Nanobody design against a cyanobacterial acyl carrier protein

Target, an acyl carrier protein from Cyanophyceae: MSNQPLTTLEKSTITSEIVSLILANVRDIAEEQDIEISDNLDENTPLFGKHGLFDSLGLVSLVVAVEEAIADKYGVTVSLADEKAMSQKHSPYRNISSLAEYASSLIPTET

Starting nanobody (VHH): QVQLQESGGGLVQAGGSLRLSCAASGSIRNALLVGWYRQAPGKQREFVAISVLGMEEYAGSVKGRFTISRDNAKNTVYLQMNSLEPEDTAVYYCNVFLQRQLYWGQGTQVTVSA

The predicted pose of the binder on its target:
Amino acid sequence: MSNQPLTTLEKSTITSEIVSLILANVRDIAEEQDIEISDNLDENTPLFGKHGLFDSLGLVSLVVAVEEAIADKYGVTVSLADEKAMSQKHSPYRNISSLAEYASSLIPTET
Amino acid sequence: QVQLQESGGGLVQAGGSLRLSCAASGSIRNALLVGWYRQAPGKQREFVAISVLGMEEYAGSVKGRFTISRDNAKNTVYLQMNSLEPEDTAVYYCNVFLQRQLYWGQGTQVTVSA
């Protein structure tokens, strides 16, 4: 069993859930846009840019879809596309992992 | 519903400059994406410039010569075009992504003479 504090374990679980949620939405959008998805799709897959999976429309579509999925799953409204998100020193849009880490930081872990 | 109107096109000699404007009928402060595309006769519409989630990208053929910008207070997107070449001749369209929808302008003609 892990020696991690309970707060760290809870955050890790939420992040893993959000990675899965983002992966599902990535597959849906890629299918809609006829983008071929490798069986190697994982959390390190780049989302945008030179080697990224999506063009600009795909990226903004993903961001909106993930915001909606988070609202559905956690009952909270978060923005992944406001000035706070865009001013992060580490871009949340680089890959699935970075988007999931940022999104999980916006989800309350306590009642 | 947002309507977009481009202006600032026209005839210019090679080496010249033009500034295109794209006026929106409503606020673009929350637009996740603003962009410029162009279509030359007999060709497909092609990417020119985009500002998406705070990141700017340009087609290789215009990089260093064209600059996208916007003024949210005026609800206007701009394309500054410098060092124009005859190959830049096209109808230029702006677009914005707002409220889950992509809106397109009507287009403005740019003609660059040798």

The site on the target was largely hydrophobic. It comprised Ser56, Leu57, Leu59, Val60, Ser61, Val63, Val64, Glu68 and Met86 in helices, and Phe48, Ala81 and Tyr93 in loops. The nanobody initially met it with Leu32 and Leu33 of CDR1, Ile50, Val52, Leu53, Met55 and Glu57 of CDR2, and Phe97 and Arg100 of CDR3. Numbering runs sequentially along each chain rather than by an antibody scheme, and all changes were in the nanobody. The structures and every effect on binding were computed from a predicted model of the complex, not measured.

N30G+L98I+R100K ranked better than the starting design. Position 30 in CDR1 and position 98 in CDR3 had no lasting contact with the target before or after. Lys100, like the arginine it replaced, lay against target Val64 and formed a salt bridge with Glu68. These unchanged contacts did not explain the gain. All three changes were carried forward as the running best.

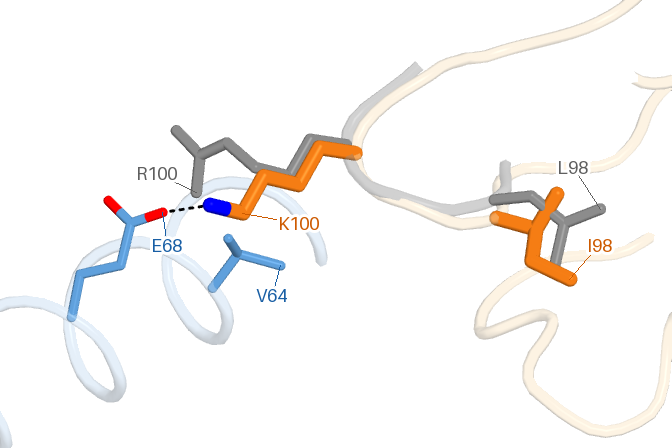
R100K and L98I with target Val64 and Glu68, showing old side chains in gray, new ones in orange and target residues in blue. Here and below, any dashes link polar atoms that lie close in one sampled model; some don't hold up in repeat predictions, and the text doesn't count them.

With L32D+I50L+L53Q, predicted binding was far weaker than for the running best, and the mutant could not be placed reliably. Leu32 had covered target Val60 and Ala81, Ile50 had met Ser56, and Leu53 had sat among Leu59, Val60, Ala81, Met86 and Tyr93. Burying a carboxylate and an amide on such a nonpolar surface was probably costly.

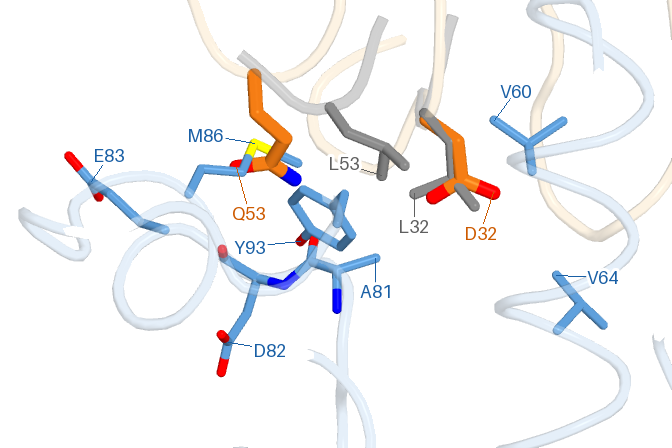
L53Q and L32D overlaid on the earlier pose, with target Val60, Ala81, Met86 and Tyr93.

L33I+L53M+F97Y came out far behind in the prediction. Ile33 added target Leu57 to the leucine's contacts with Ser56 and Val60, while Met53 traded Ala81 for Val63. Tyr97 kept the phenylalanine's contact with Leu57 but lost Val60. Binder Arg29 gained a salt bridge to target Glu83, but Lys100 left both Val64 and Glu68. Even these mild changes appeared to disturb the fit of CDR3.

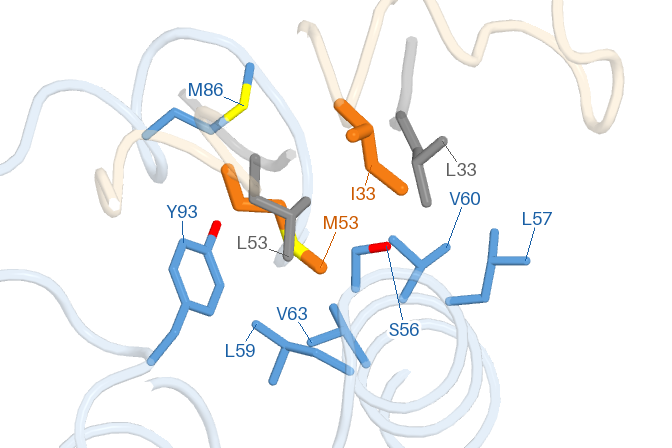
L53M and L33I with target Ser56, Leu57, Leu59, Val60, Val63, Met86 and Tyr93.

L33F+V52T+L53V ranked far worse, and its position on the target was uncertain. Val52 had rested against target Phe48 and Ser56, where threonine would put a hydroxyl in place of a methyl. Phenylalanine at 33 may have crowded Ser56 and Val60, and valine at 53 may have been too short to fill the leucine's space.

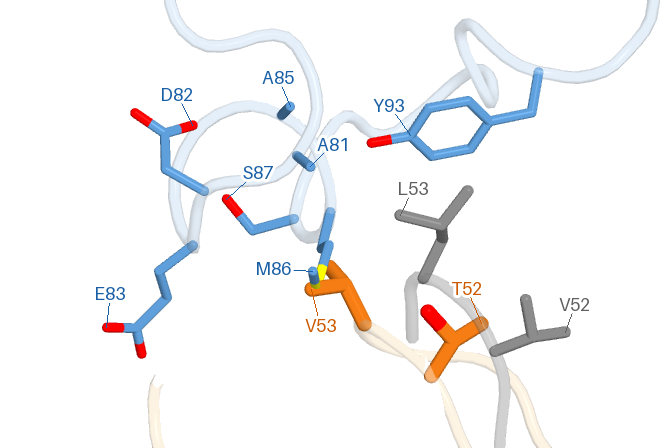
L53V and V52T superimposed on the earlier pose, near target Ala81, Met86 and Tyr93.

I98L+K100R was expected to be a weaker binder than the running best. Leu98 made no regular contact, and Arg100 kept target Val64 and the salt bridge while also lying against Glu68, so the contacts offered no explanation. Because this mutant restored the original CDR3 but kept Gly30, it showed that Ile98, Lys100 or the pair helped in the prediction.

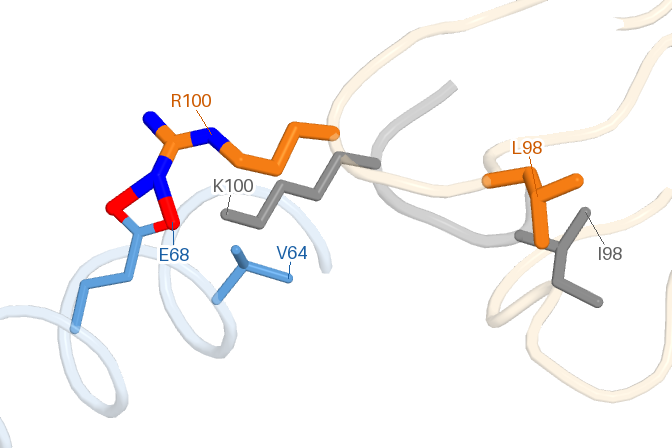
K100R and I98L beside target Val64 and Glu68.

For L32I+L53I+K100R, predicted binding was much weaker, with no dependable placement. Both leucines had shared target Val60 and Ala81. Isoleucine is similarly hydrophobic but branches closer to the backbone, so shape may have mattered here. The return to arginine at the position facing target Glu68 could also have contributed.

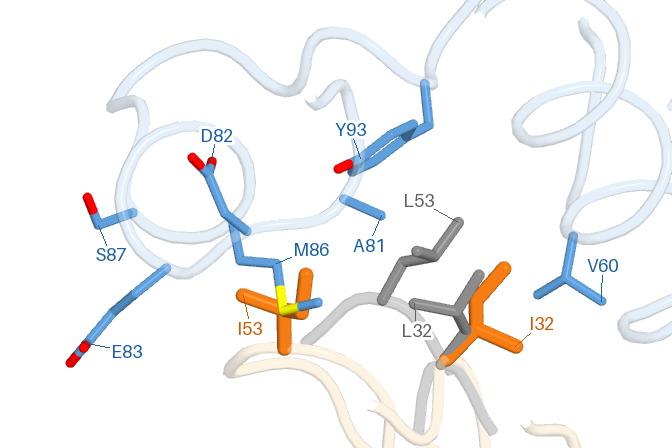
L53I and L32I laid over the earlier pose, with target Val60, Ala81, Met86 and Tyr93.

V52H+E57F fell far behind in the prediction, and no trustworthy complex emerged. Binder Val52 and Glu57 had both touched target Phe48. Two new rings there may have been too bulky, and histidine also brought polarity to a nonpolar contact.

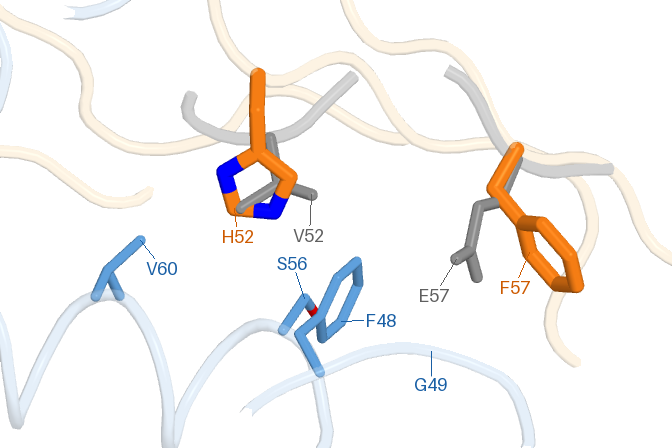
V52H and E57F on the earlier pose, with target Phe48, Gly49, Ser56 and Val60.

L33F+L53A+E57Y ranked much worse and had no well-defined binding mode. Alanine would remove most of the side chain that had reached target Leu59, Met86 and Tyr93. Larger aromatics beside target Val60 and Phe48, at binder positions 33 and 57, did not make up for that and may have added crowding.

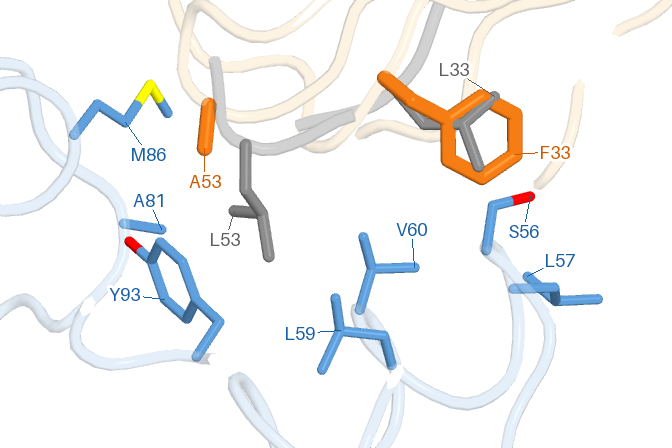
L53A and L33F overlaid on the earlier pose, with target Ser56, Leu59, Val60, Met86 and Tyr93.

L33F+L53M+G54K was expected to be a far weaker binder, and its placement was unreliable. Gly54 in CDR2 had only grazed target Met86. Lysine would add bulk and charge there and restrict the loop's backbone, although replacing the leucines that lay on target Val60 could equally have been responsible.

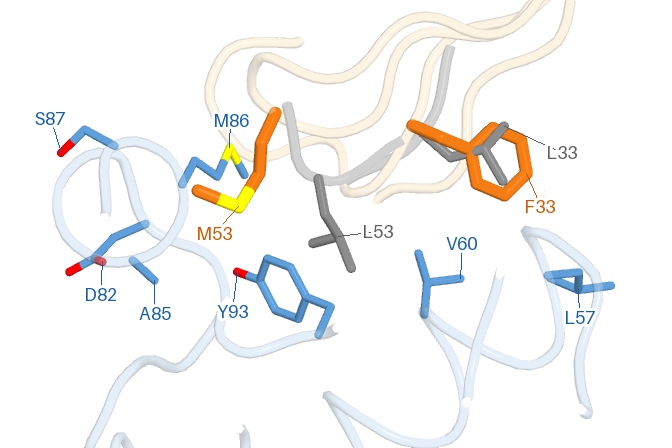
L53M and L33F superimposed on the earlier pose, with target Leu57, Val60, Met86 and Tyr93.

Predicted binding was far weaker for L33I+L53P+G54Y, which could not be positioned with confidence. Beyond altering the contact of position 33 with target Ser56 and Val60, it put a rigid proline and a large tyrosine side by side near Met86. This plausibly reshaped CDR2 while removing the leucine's reach.

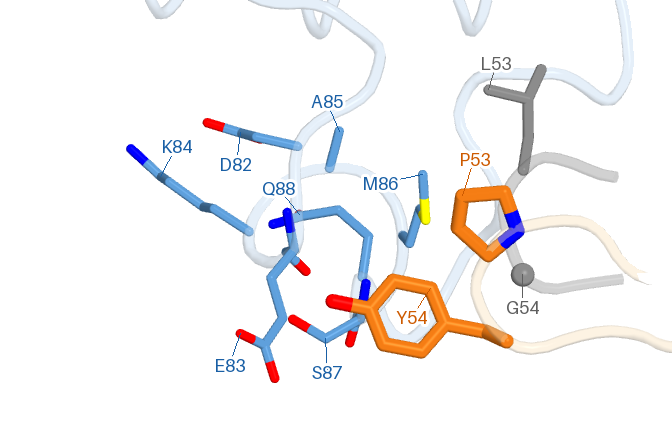
L53P and G54Y laid over the earlier pose, near target Ala85, Met86 and Ser87.

V52N+L53W ranked far worse, and the nanobody shifted on the target. Asn52 kept target Phe48 but exchanged Ser56 for Leu59 and Tyr93. Trp53 left Leu59, Val60 and Ala81, lay along Met86, Gln88 and the stretch from His90 to Tyr93, and hydrogen-bonded to the Ala85 backbone. CDR1 gained contacts, but binder Phe97 lost target Leu57, and Lys100 lost Val64 and Glu68. The indole may have been too large for the leucine's place, and the new contacts did not compensate.

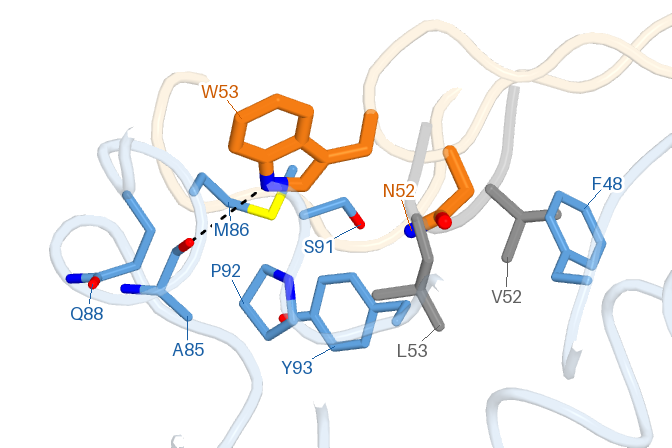
L53W and V52N with the old binder laid onto the new pose, alongside target Phe48, Ala85, Met86, Pro92 and Tyr93.

R29A+Q99G came out about level with the running best. Neither position 29 in CDR1 nor position 99 in CDR3 touched the target consistently, before or after, which fitted the lack of effect. The mutant was not carried forward.

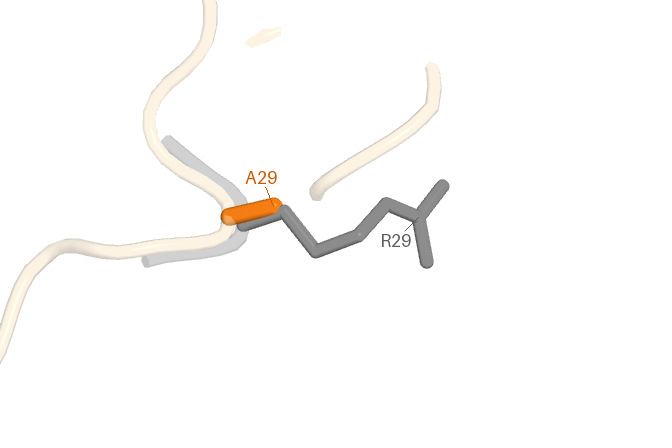
R29A, with no target residue near enough to be drawn.

V52K+G54M came out far behind in the prediction and lacked a reliable pose. Lysine would set a charge where valine had met target Phe48 and Ser56, and methionine would need room beside Met86 that glycine had not. Either could have unsettled CDR2.

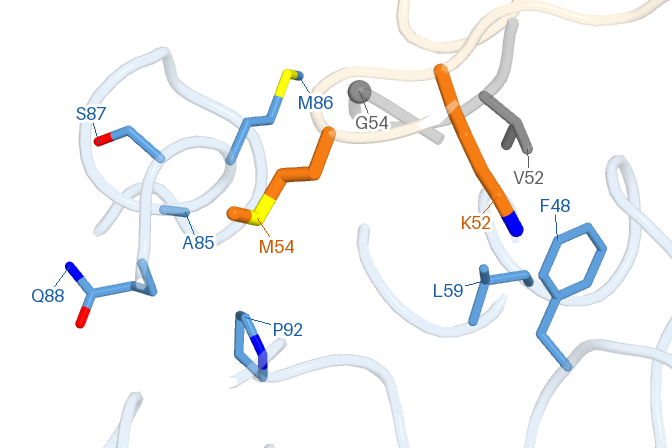
V52K and G54M overlaid on the earlier pose, with target Phe48, Leu59, Met86 and Pro92.

L32F+L33R+I50F was expected to bind much more weakly, and how it would sit was unclear. The original aliphatic side chains had together covered target Ser56, Val60 and Ala81. Two aromatic rings and a long, charged arginine probably overfilled that space.

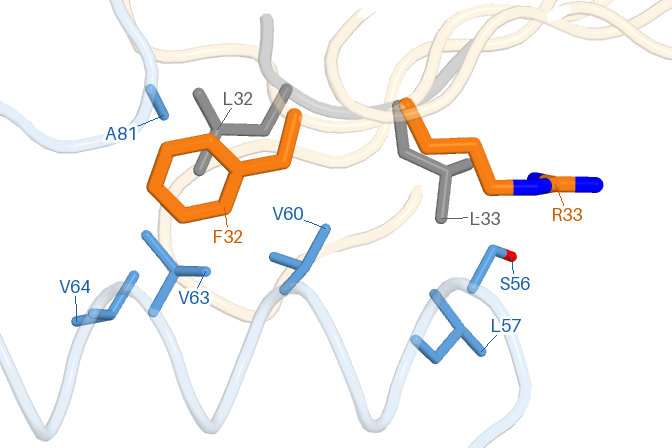
L32F and L33R with target Ser56, Leu57, Val60, Val64 and Ala81.

I50V+L53I+G54N ranked far worse. Val50 still met target Ser56, Asn54 hydrogen-bonded to the Met86 backbone, and binder Glu57 picked up target Gly49. Ile53, however, held only Met86 and Tyr93, giving up Leu59, Val60 and Ala81. The lost hydrophobic contact seemed to outweigh the hydrogen bond.

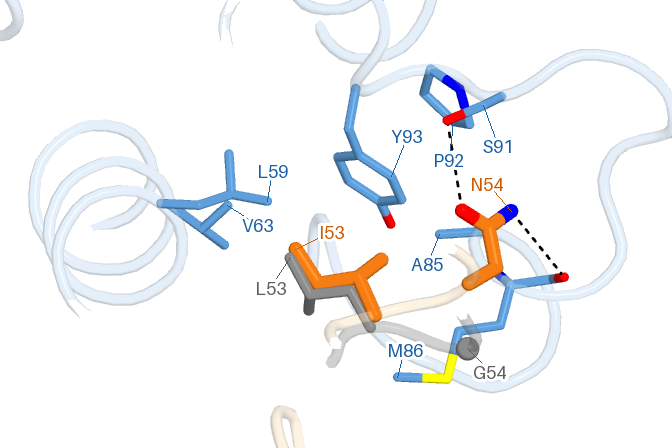
L53I and G54N with target Leu59, Ala85, Met86 and Tyr93.

R29A+E57V came out ahead in the prediction and became the running best. Position 29 still made no sustained contact, and binder Val57 lay against target Phe48 as the glutamate had. Since R29A had made no evident difference alongside Q99G, E57V was the likelier source of the gain, though it was never tested alone. A compact nonpolar side chain may suit the Phe48 ring better than a carboxylate, without the bulk of the aromatics tried earlier.

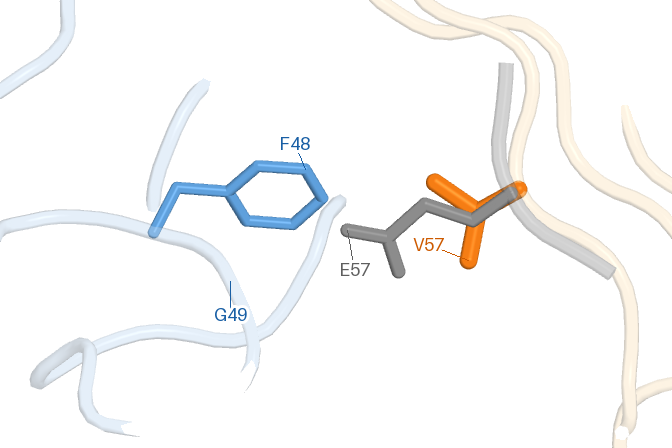
E57V beside target Phe48 and Gly49.

The best design overall carried R29A+N30G+E57V+L98I+R100K and ranked far better than the start, with moderate confidence in its predicted interface. It retained nearly all the original contacts, although Leu53 no longer lay against target Met86, and binder Leu102 now met target Leu57.

Final sequence: QVQLQESGGGLVQAGGSLRLSCAASGSIAGALLVGWYRQAPGKQREFVAISVLGMEVYAGSVKGRFTISRDNAKNTVYLQMNSLEPEDTAVYYCNVFIQKQLYWGQGTQVTVSA

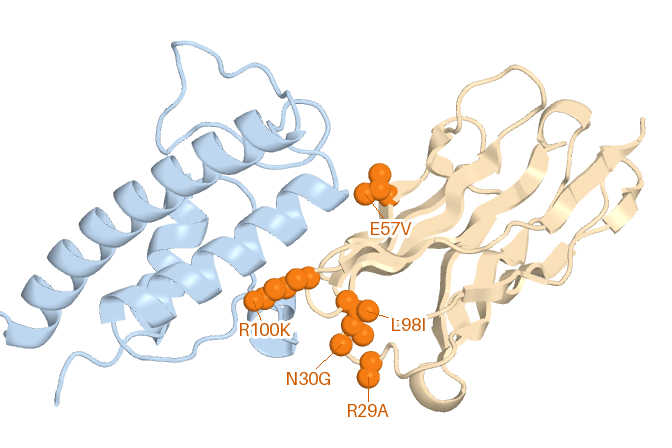
The final complex, with the target in pale blue, the nanobody in pale orange and side chains that differ from the start as orange spheres.

The predictions favored a closely fitting hydrophobic face for this target. Binder Leu53 sat among target Leu59, Val60, Ala81 and Tyr93, with Leu32 over Val60 and Ala81, and Leu33 and Ile50 at Ser56. Binder Val52, Met55 and a small nonpolar residue at 57 surrounded target Phe48. In CDR3, Phe97 covered target Leu57 and Val60, and a positive side chain at 100 paired with Glu68, preferably lysine together with Ile98.

The predictions argued against adding charge, polarity or bulk at binder positions 32, 33, 50, 52 and 53, and against replacing Gly54. Every mutant that altered Leu53 or Val52 ranked far worse, even with similar side chains, although each carried other changes too. New hydrogen bonds or salt bridges did not rescue mutants that lost hydrophobic contacts or the link to target Glu68. The predicted gains came from leaving the core intact and making modest changes around its edge.